The target was Protein TusC homolog from Vibrio.

Target sequence: MRLGFVFRSHPHTSAKGREGLDALLAASAYCEDIDVFFIGAGVTQLLPAQQPASILSRDYISAFKLLDLYEIDNIYTCQSSLNDYQINSDDLLIESCTLSQAEMVEKFQQCQKILTF

Starting minibinder sequence: PTFAERMLAFAEAGAAEAKANGLPFFIVYDYDEDGELSTALIVYQDEDGTYYYYYIDLEEDEAEVLILPN

Predicted complex (target, then binder):
Amino acid sequence: MRLGFVFRSHPHTSAKGREGLDALLAASAYCEDIDVFFIGAGVTQLLPAQQPASILSRDYISAFKLLDLYEIDNIYTCQSSLNDYQINSDDLLIESCTLSQAEMVEKFQQCQKILTF
Amino acid sequence: PTFAERMLAFAEAGAAEAKANGLPFFIVYDYDEDGELSTALIVYQDEDGTYYYYYIDLEEDEAEVLILPN
Repeated sequence: MRLGFVFRSHPHTSAKGREGLDALLAASAYCEDIDVFFIGAGVTQLLPAQQPASILSRDYISAFKLLDLYEIDNIYTCQSSLNDYQINSDDLLIESCTLSQAEMVEKFQQCQKILTF
Repeated sequence: PTFAERMLAFAEAGAAEAKANGLPFFIVYDYDEDGELSTALIVYQDEDGTYYYYYIDLEEDEAEVLILPN
């Protein structure tokens, strides 16, 4: 079963990105075939140092680095969205495979279930 | 019909046209605990090469479209 996680929300205006990351990490314990997608405002969730942090708190954005530890390797970013936000993929918090729109649709079609955040 | 329901119908018509023209499209629905349609993600390419991503939330009566060039 291939499960897709689509991150499209802006990190500061919605709790959906945090909920998505929590769900993704939990799902990794029970599902080997996970694809993670960042599109639209969601690509800004991978920008480093987006929220101030105190010594007693952590912003959830840096927790995206845990994907490598959880062996989640199929991480895809939308090239057109990166262009719209003027983001170079080299500046993102984690490594990803940048996809065209056609490639995004092909990957979506391979997923048996998609959750959007 | 609610705003989200009208946007869903509009997005579905766009995806159907893409399918009929042999262009890329994708539709996925999610349902709540009662089996009622809760959200939809609808993606399609139009004849100009433009991609439309519709995120429809029937529970919150919200809809968002993301328009990206190919």

All structures and changes in binding described here were predicted by computer, and none was measured.

## Step 1: Asp30

Asparagine in place of Asp30, on the binder's first strand, ranked about level with the starting design. The aspartate had no stable contact, whereas the amide hydrogen-bonded to the backbone of the target's Ile114. That bond brought no clear benefit here, so the starting design remained the baseline.

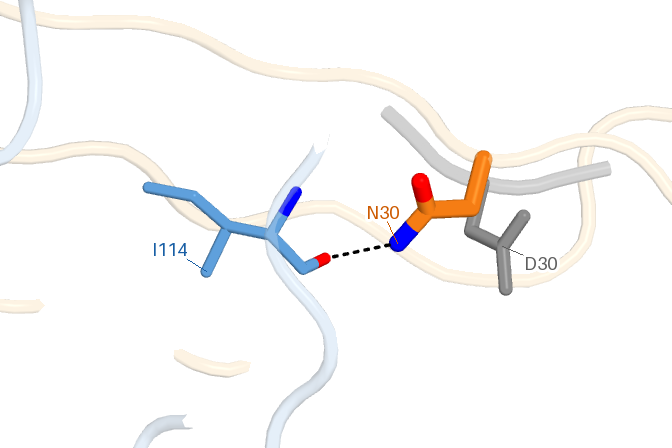
Asparagine (orange) in place of Asp30 (gray), beside the target's Ile114 (blue). Throughout, dashed lines are the polar contacts of just the one model drawn; a bond that most other predictions lack is treated as absent in the text.

## Step 2: Leu66

With lysine in place of Leu66 on the fourth strand, computed binding fell sharply. The leucine had rested against the target's Ile39 and Gly40, and the variant could not be placed reliably on the target. A charged side chain probably suited this small nonpolar patch poorly.

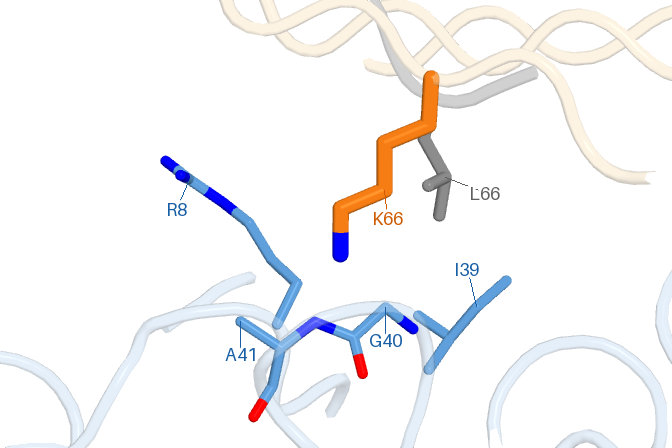
Lysine in place of Leu66, overlaid on the baseline pose near the target's Arg8, Ile39, Gly40 and Ala41.

## Step 3: Phe25

Valine in place of Phe25, on the first strand, left computed binding essentially unchanged and was not kept. Phe25 had hydrogen-bonded to the target's Gln109 through its backbone, while valine only grazed that residue. Neither the ring nor that bond appeared to contribute much.

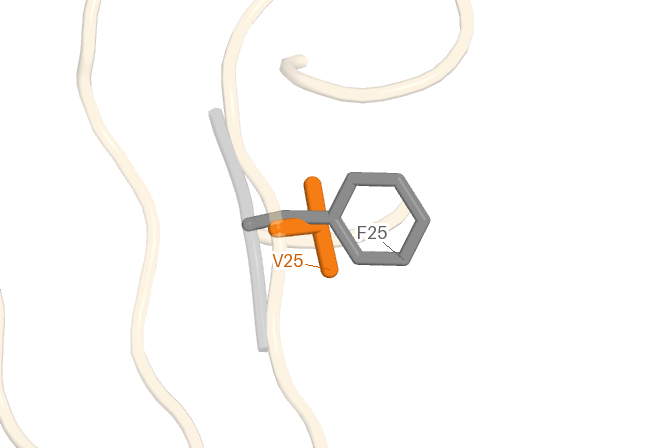
Valine in place of Phe25, with no target residue near enough to be drawn.

## Step 4: Phe26

One position along, glycine in place of Phe26 ranked far worse. The ring had lain against the target's Phe108, Gln109 and Ile114, and without it no convincing complex emerged. Lost hydrophobic contact was a likely cause, although glycine's flexibility may also have loosened the strand.

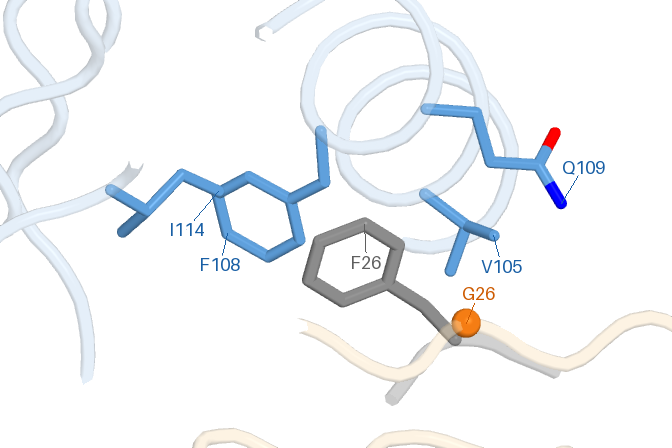
Glycine in place of Phe26, with the target's Val105, Phe108, Gln109 and Ile114.

## Step 5: Tyr53, Leu68 and Asn70

Histidine in place of Tyr53, asparagine in place of Leu68 and alanine in place of Asn70 together sent computed binding far down. On the third strand, Tyr53 had contacted the target's Ile39, Gln101 and Phe108 and hydrogen-bonded to Gln101. Leu68, on the fourth, had met the target's Ile39, Ser80 and Gln101, while the terminal Asn70 only brushed Gln101.

The variant had no dependable binding mode. Losing the well-connected tyrosine was a plausible cause, but the substitutions could not be judged separately.

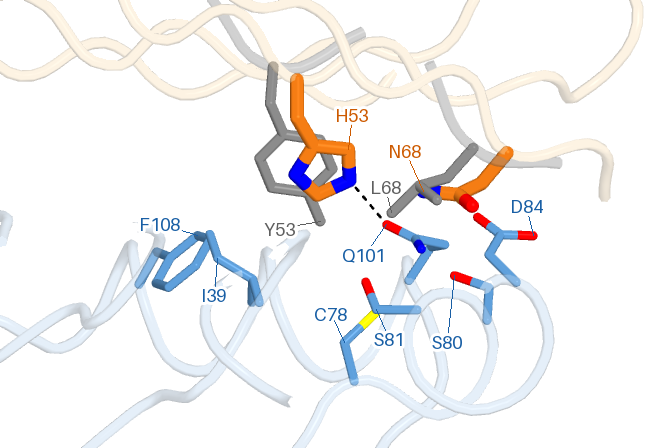
Asparagine in place of Leu68 and histidine in place of Tyr53, near target residues including Ile39, Ser80, Gln101 and Phe108.

## Step 6: Leu68

Glutamine in place of Leu68 ranked better and became the baseline. It gave up leucine's contacts with the target's Ile39, Ser80 and Gln101 and only just reached Asp84. Elsewhere, the binder's Val28 settled against the target's Ile114, and the backbone of the binder's Pro69 lost its hydrogen bond to the target's Ser80. An amide may have suited these fairly polar surroundings, but the contacts did not clearly explain the gain.

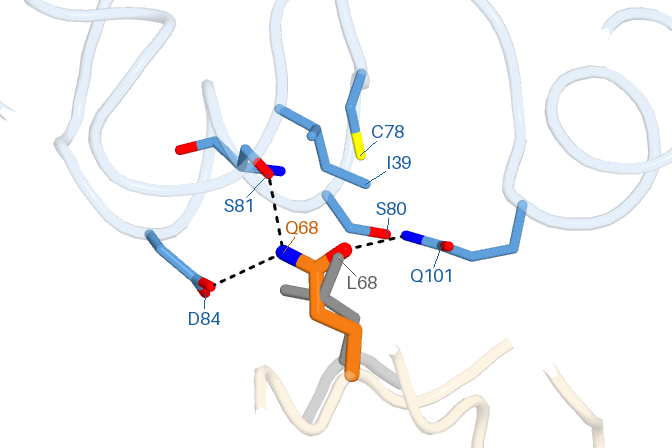
Glutamine in place of Leu68, near target residues including Ile39, Ser80, Asp84 and Gln101.

## Step 7: Val28, Asp30 and Gln68

Asparagine in place of Val28, asparagine in place of Asp30 and tyrosine in place of Gln68 raised computed binding greatly, and all three were carried forward. On the first strand, Asn28 kept valine's contact with the target's Ile114 and added a hydrogen bond to its backbone. Asn30 bonded to that backbone too, where aspartate had merely skimmed the target's Lys113.

Glutamine had hardly reached the target, but Tyr68 lay against its Ile39, Ser80 and Gln101 and hydrogen-bonded to Ser81 and the Gly40 backbone. A ring tipped with a hydroxyl seemed well matched to that partly nonpolar, partly polar site. Still, no single substitution could take the credit, and Asn30 alone had been neutral in step 1.

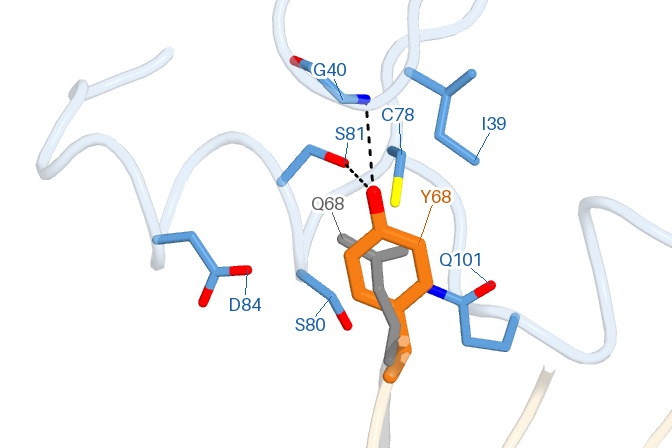
Tyrosine in place of Gln68, among target residues including Ile39, Gly40, Ser80, Ser81 and Gln101.

## Step 8: Tyr51

Arginine in place of Tyr51, on the third strand, ranked far below the new baseline. The tyrosine had leaned on Gln101 and Val105 of a target helix, and with arginine the predicted placement became unreliable. A flexible, charged side chain was probably a poor replacement for a flat ring over valine.

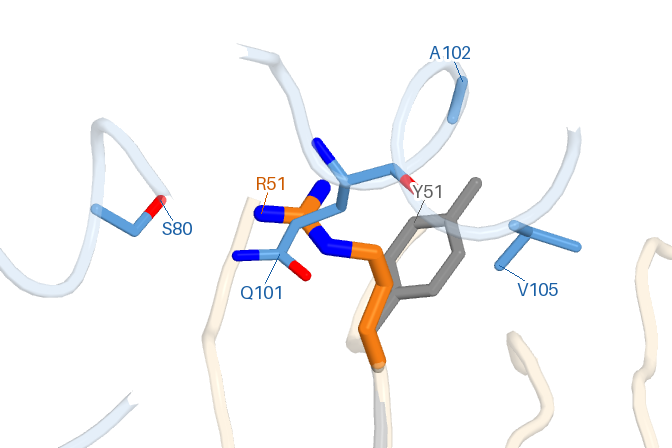
Arginine in place of Tyr51, overlaid on the baseline pose near the target's Ser80, Gln101, Ala102 and Val105.

## Step 9: Asn28

Putting glutamate in place of Asn28 caused a steep drop in computed binding. Asparagine had touched the target's Ile114 and bonded to its backbone, whereas this variant gave no trustworthy complex. Glutamate is longer and normally cannot donate a side-chain hydrogen bond, so it may have left a charge without a partner beside a nonpolar residue.

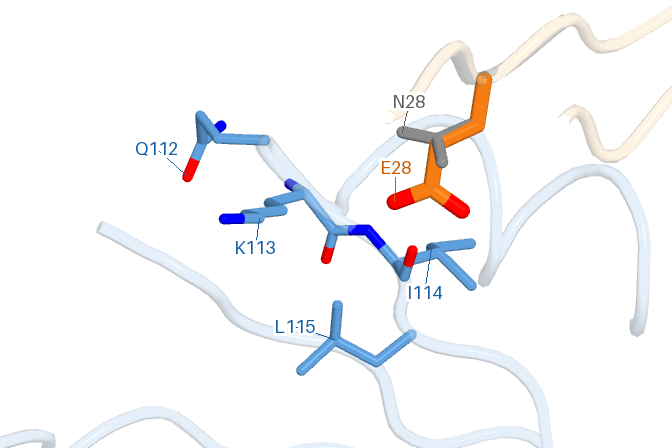
Glutamate in place of Asn28, overlaid on the baseline pose near the target's Gln112, Lys113, Ile114 and Leu115.

## Step 10: Phe25, Leu41 and Glu64

A variant with alanine in place of Phe25, arginine in place of Leu41 and histidine in place of Glu64 ranked much worse. In the baseline, the Phe25 backbone bonded to the target's Gln109, Leu41 on the second strand met the target's Phe108 and Ile114, and Glu64 on the fourth formed a salt bridge with the target's Arg8.

No reliable arrangement was found for the variant. Since position 25 had tolerated valine, the likelier causes were the charge introduced at 41 and the charge removed at 64, though this step isolated neither.

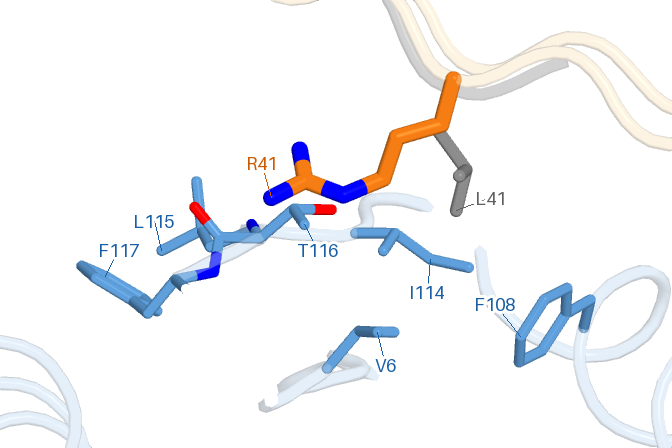
Arginine in place of Leu41, overlaid on the baseline pose near target residues including Val6, Phe108, Ile114 and Thr116.

## Step 11: Asn28

With arginine in place of Asn28, computed binding went down a long way. Asparagine's contacts with the target's Ile114 gave way to hydrogen bonds with the backbone of Cys111 and Gln112. The binder's Tyr68 gained packing against the target's Ser81, but Leu66 of the binder came off the target's Ile39. Together with the glutamate result, this suggested that position 28 suited a short, neutral side chain better than a long one of either charge.

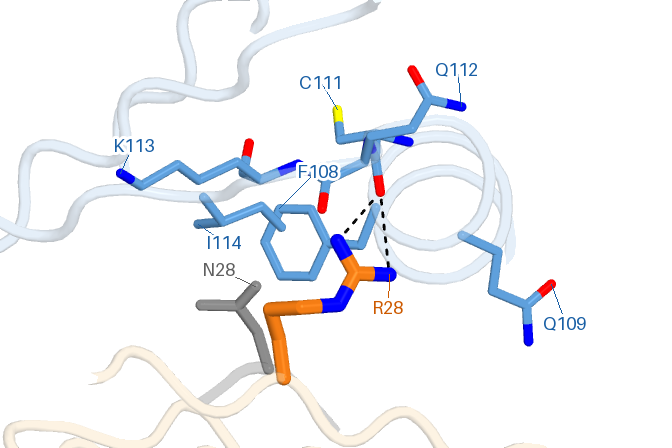
Arginine in place of Asn28, near target residues including Cys111, Gln112 and Ile114.

## Step 12: Tyr68

Serine in place of Tyr68 ranked far worse. It hydrogen-bonded to the target's Ser80 and Gln101, and the binder's Tyr51 gained a bond to the backbone of the target's Ala102. However, tyrosine's packing against the target's Ile39, Ser80 and Gln101 was gone, as were its bonds to Gly40 and Ser81. A hydroxyl apparently could not do the same job without the ring's reach and surface.

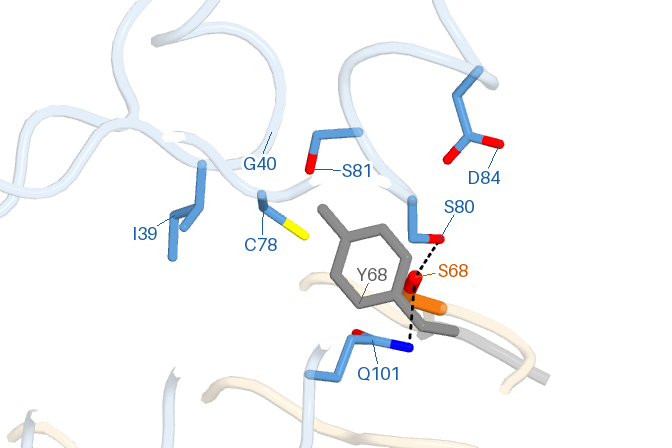
Serine in place of Tyr68, among target residues including Ile39, Gly40, Ser80, Ser81 and Gln101.

## Step 13: Glu64

Isoleucine in place of Glu64 lowered computed binding substantially. It still touched the target's Arg8 but could not form glutamate's salt bridge, and the binder's Leu66 lost contact with the target's Ile39. New contact between the binder's Tyr55 and the target's Val6 did not compensate, nor did a salt bridge from the binder's Glu62 to the target's Lys16. Charge pairing with Arg8 in particular seemed to matter.

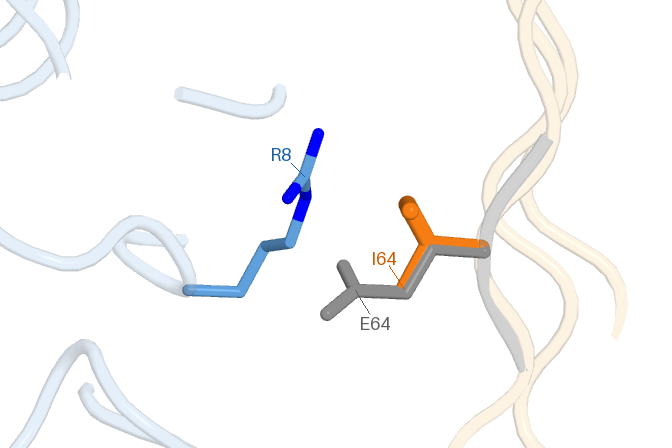
Isoleucine in place of Glu64, beside the target's Arg8.

## Step 14: Tyr55

With phenylalanine in place of Tyr55 on the third strand, computed binding went up, and the substitution joined the baseline. The ring kept its contacts with the target's Arg8 and Thr116 and added Val6, while the binder's Leu41 also reached Thr116. Removing the hydroxyl probably let the ring sit more comfortably beside valine, with no polar group to strip of water.

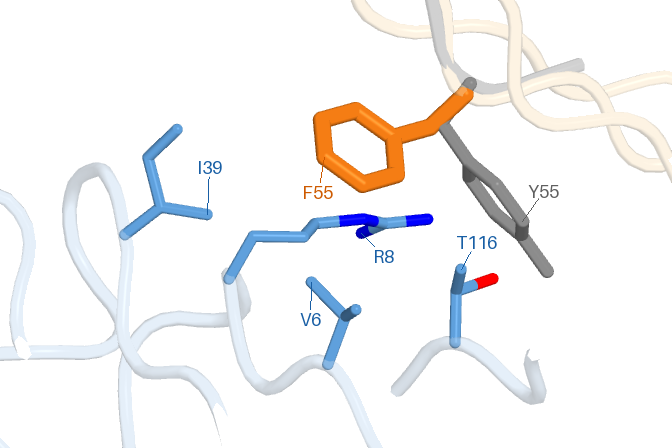
Phenylalanine in place of Tyr55, with the target's Val6, Arg8, Ile39 and Thr116.

## Step 15: Phe26, Tyr53 and Asp57

Combining isoleucine in place of Phe26, leucine in place of Tyr53 and glutamate in place of Asp57 gave a much worse ranking. Ile26 held on to the target's Phe108 and Gln109 but traded Ile114 for Val105. Leu53 made only glancing contact with the target's Ile39, Gln101 and Phe108, and lacked tyrosine's hydrogen bond.

On the third strand, Glu57 formed salt bridges with the target's Arg8 and Lys16, where aspartate had scarcely reached Lys16. The binder's Tyr51 also picked up the target's Ala102. The loss of the aromatic rings may have outweighed these additions, but the individual effects remained unresolved.

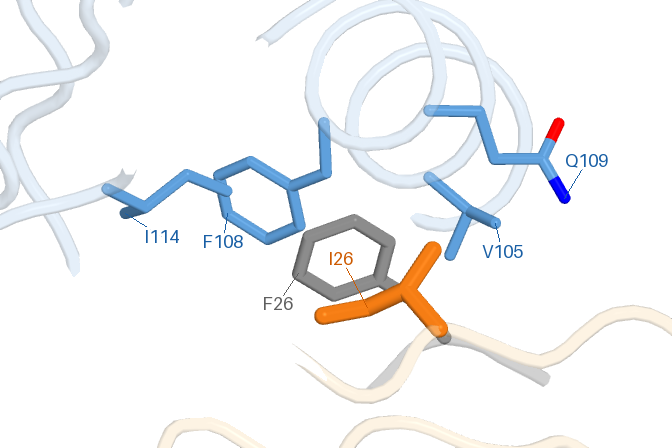
Isoleucine in place of Phe26, with the target's Val105, Phe108, Gln109 and Ile114.

## Step 16: Leu41

Histidine in place of Leu41 cut computed binding heavily. It still lay against the target's Phe108 and Ile114, losing only Thr116. So modest a change in contacts hardly explained the size of the drop, which may have reflected the cost of burying a polar ring against hydrophobic residues.

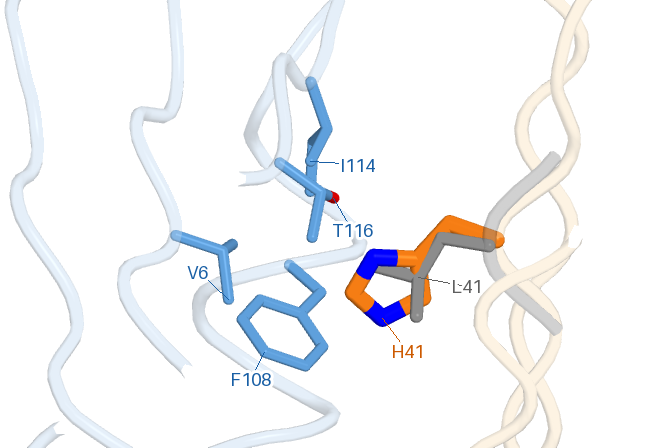
Histidine in place of Leu41, with the target's Val6, Phe108, Ile114 and Thr116.

## The best design and what the predictions favored

The baseline from step 14 was the best design overall. It ranked far better than the start and had a confidently predicted interface. It carried asparagine in place of both Val28 and Asp30, phenylalanine in place of Tyr55 and tyrosine in place of Leu68.

Final sequence: PTFAERMLAFAEAGAAEAKANGLPFFINYNYDEDGELSTALIVYQDEDGTYYYYFIDLEEDEAEVLIYPN

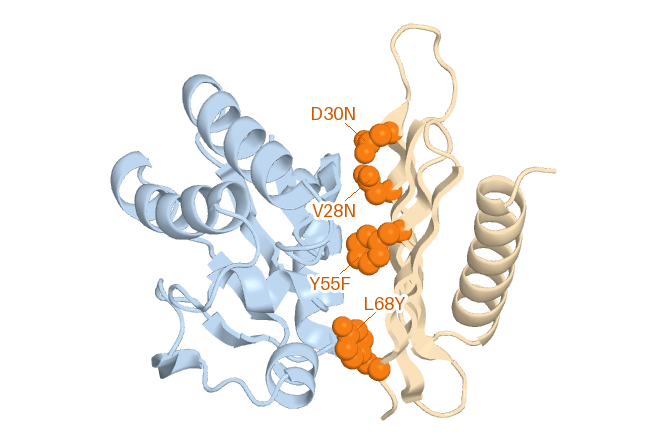
The final complex, with the target in pale blue, the binder in pale orange and side chains that differ from the start as orange spheres.

The predictions favored binder strands presenting an aromatic and hydrophobic center. Phe26, Leu41, Val43 and Tyr53 gathered around the target's Phe108. Nearby, Tyr51 covered the target's Gln101 and Val105, and Leu66 met the target's Ile39. At binder position 55, facing the target's Val6, Arg8 and Thr116, phenylalanine was preferred to tyrosine.

Around that center, they favored polar groups matched to specific partners. These were short, neutral amides at binder positions 28 and 30 for the target's Ile114 backbone, with weaker evidence for 30, and glutamate at 64 for the target's Arg8. Position 68 did best with tyrosine, which combined packing with hydrogen bonds to the target's Gly40 and Ser81. Position 25 tolerated valine.

The changes to avoid, by these predictions, were charged or polar replacements for the binder's Leu41 and Leu66, arginine at 51, long charged side chains at 28, loss of the acid at 64, and very small residues at 26 or 68. Extra hydrogen bonds or salt bridges did not rescue variants that gave up those key interactions.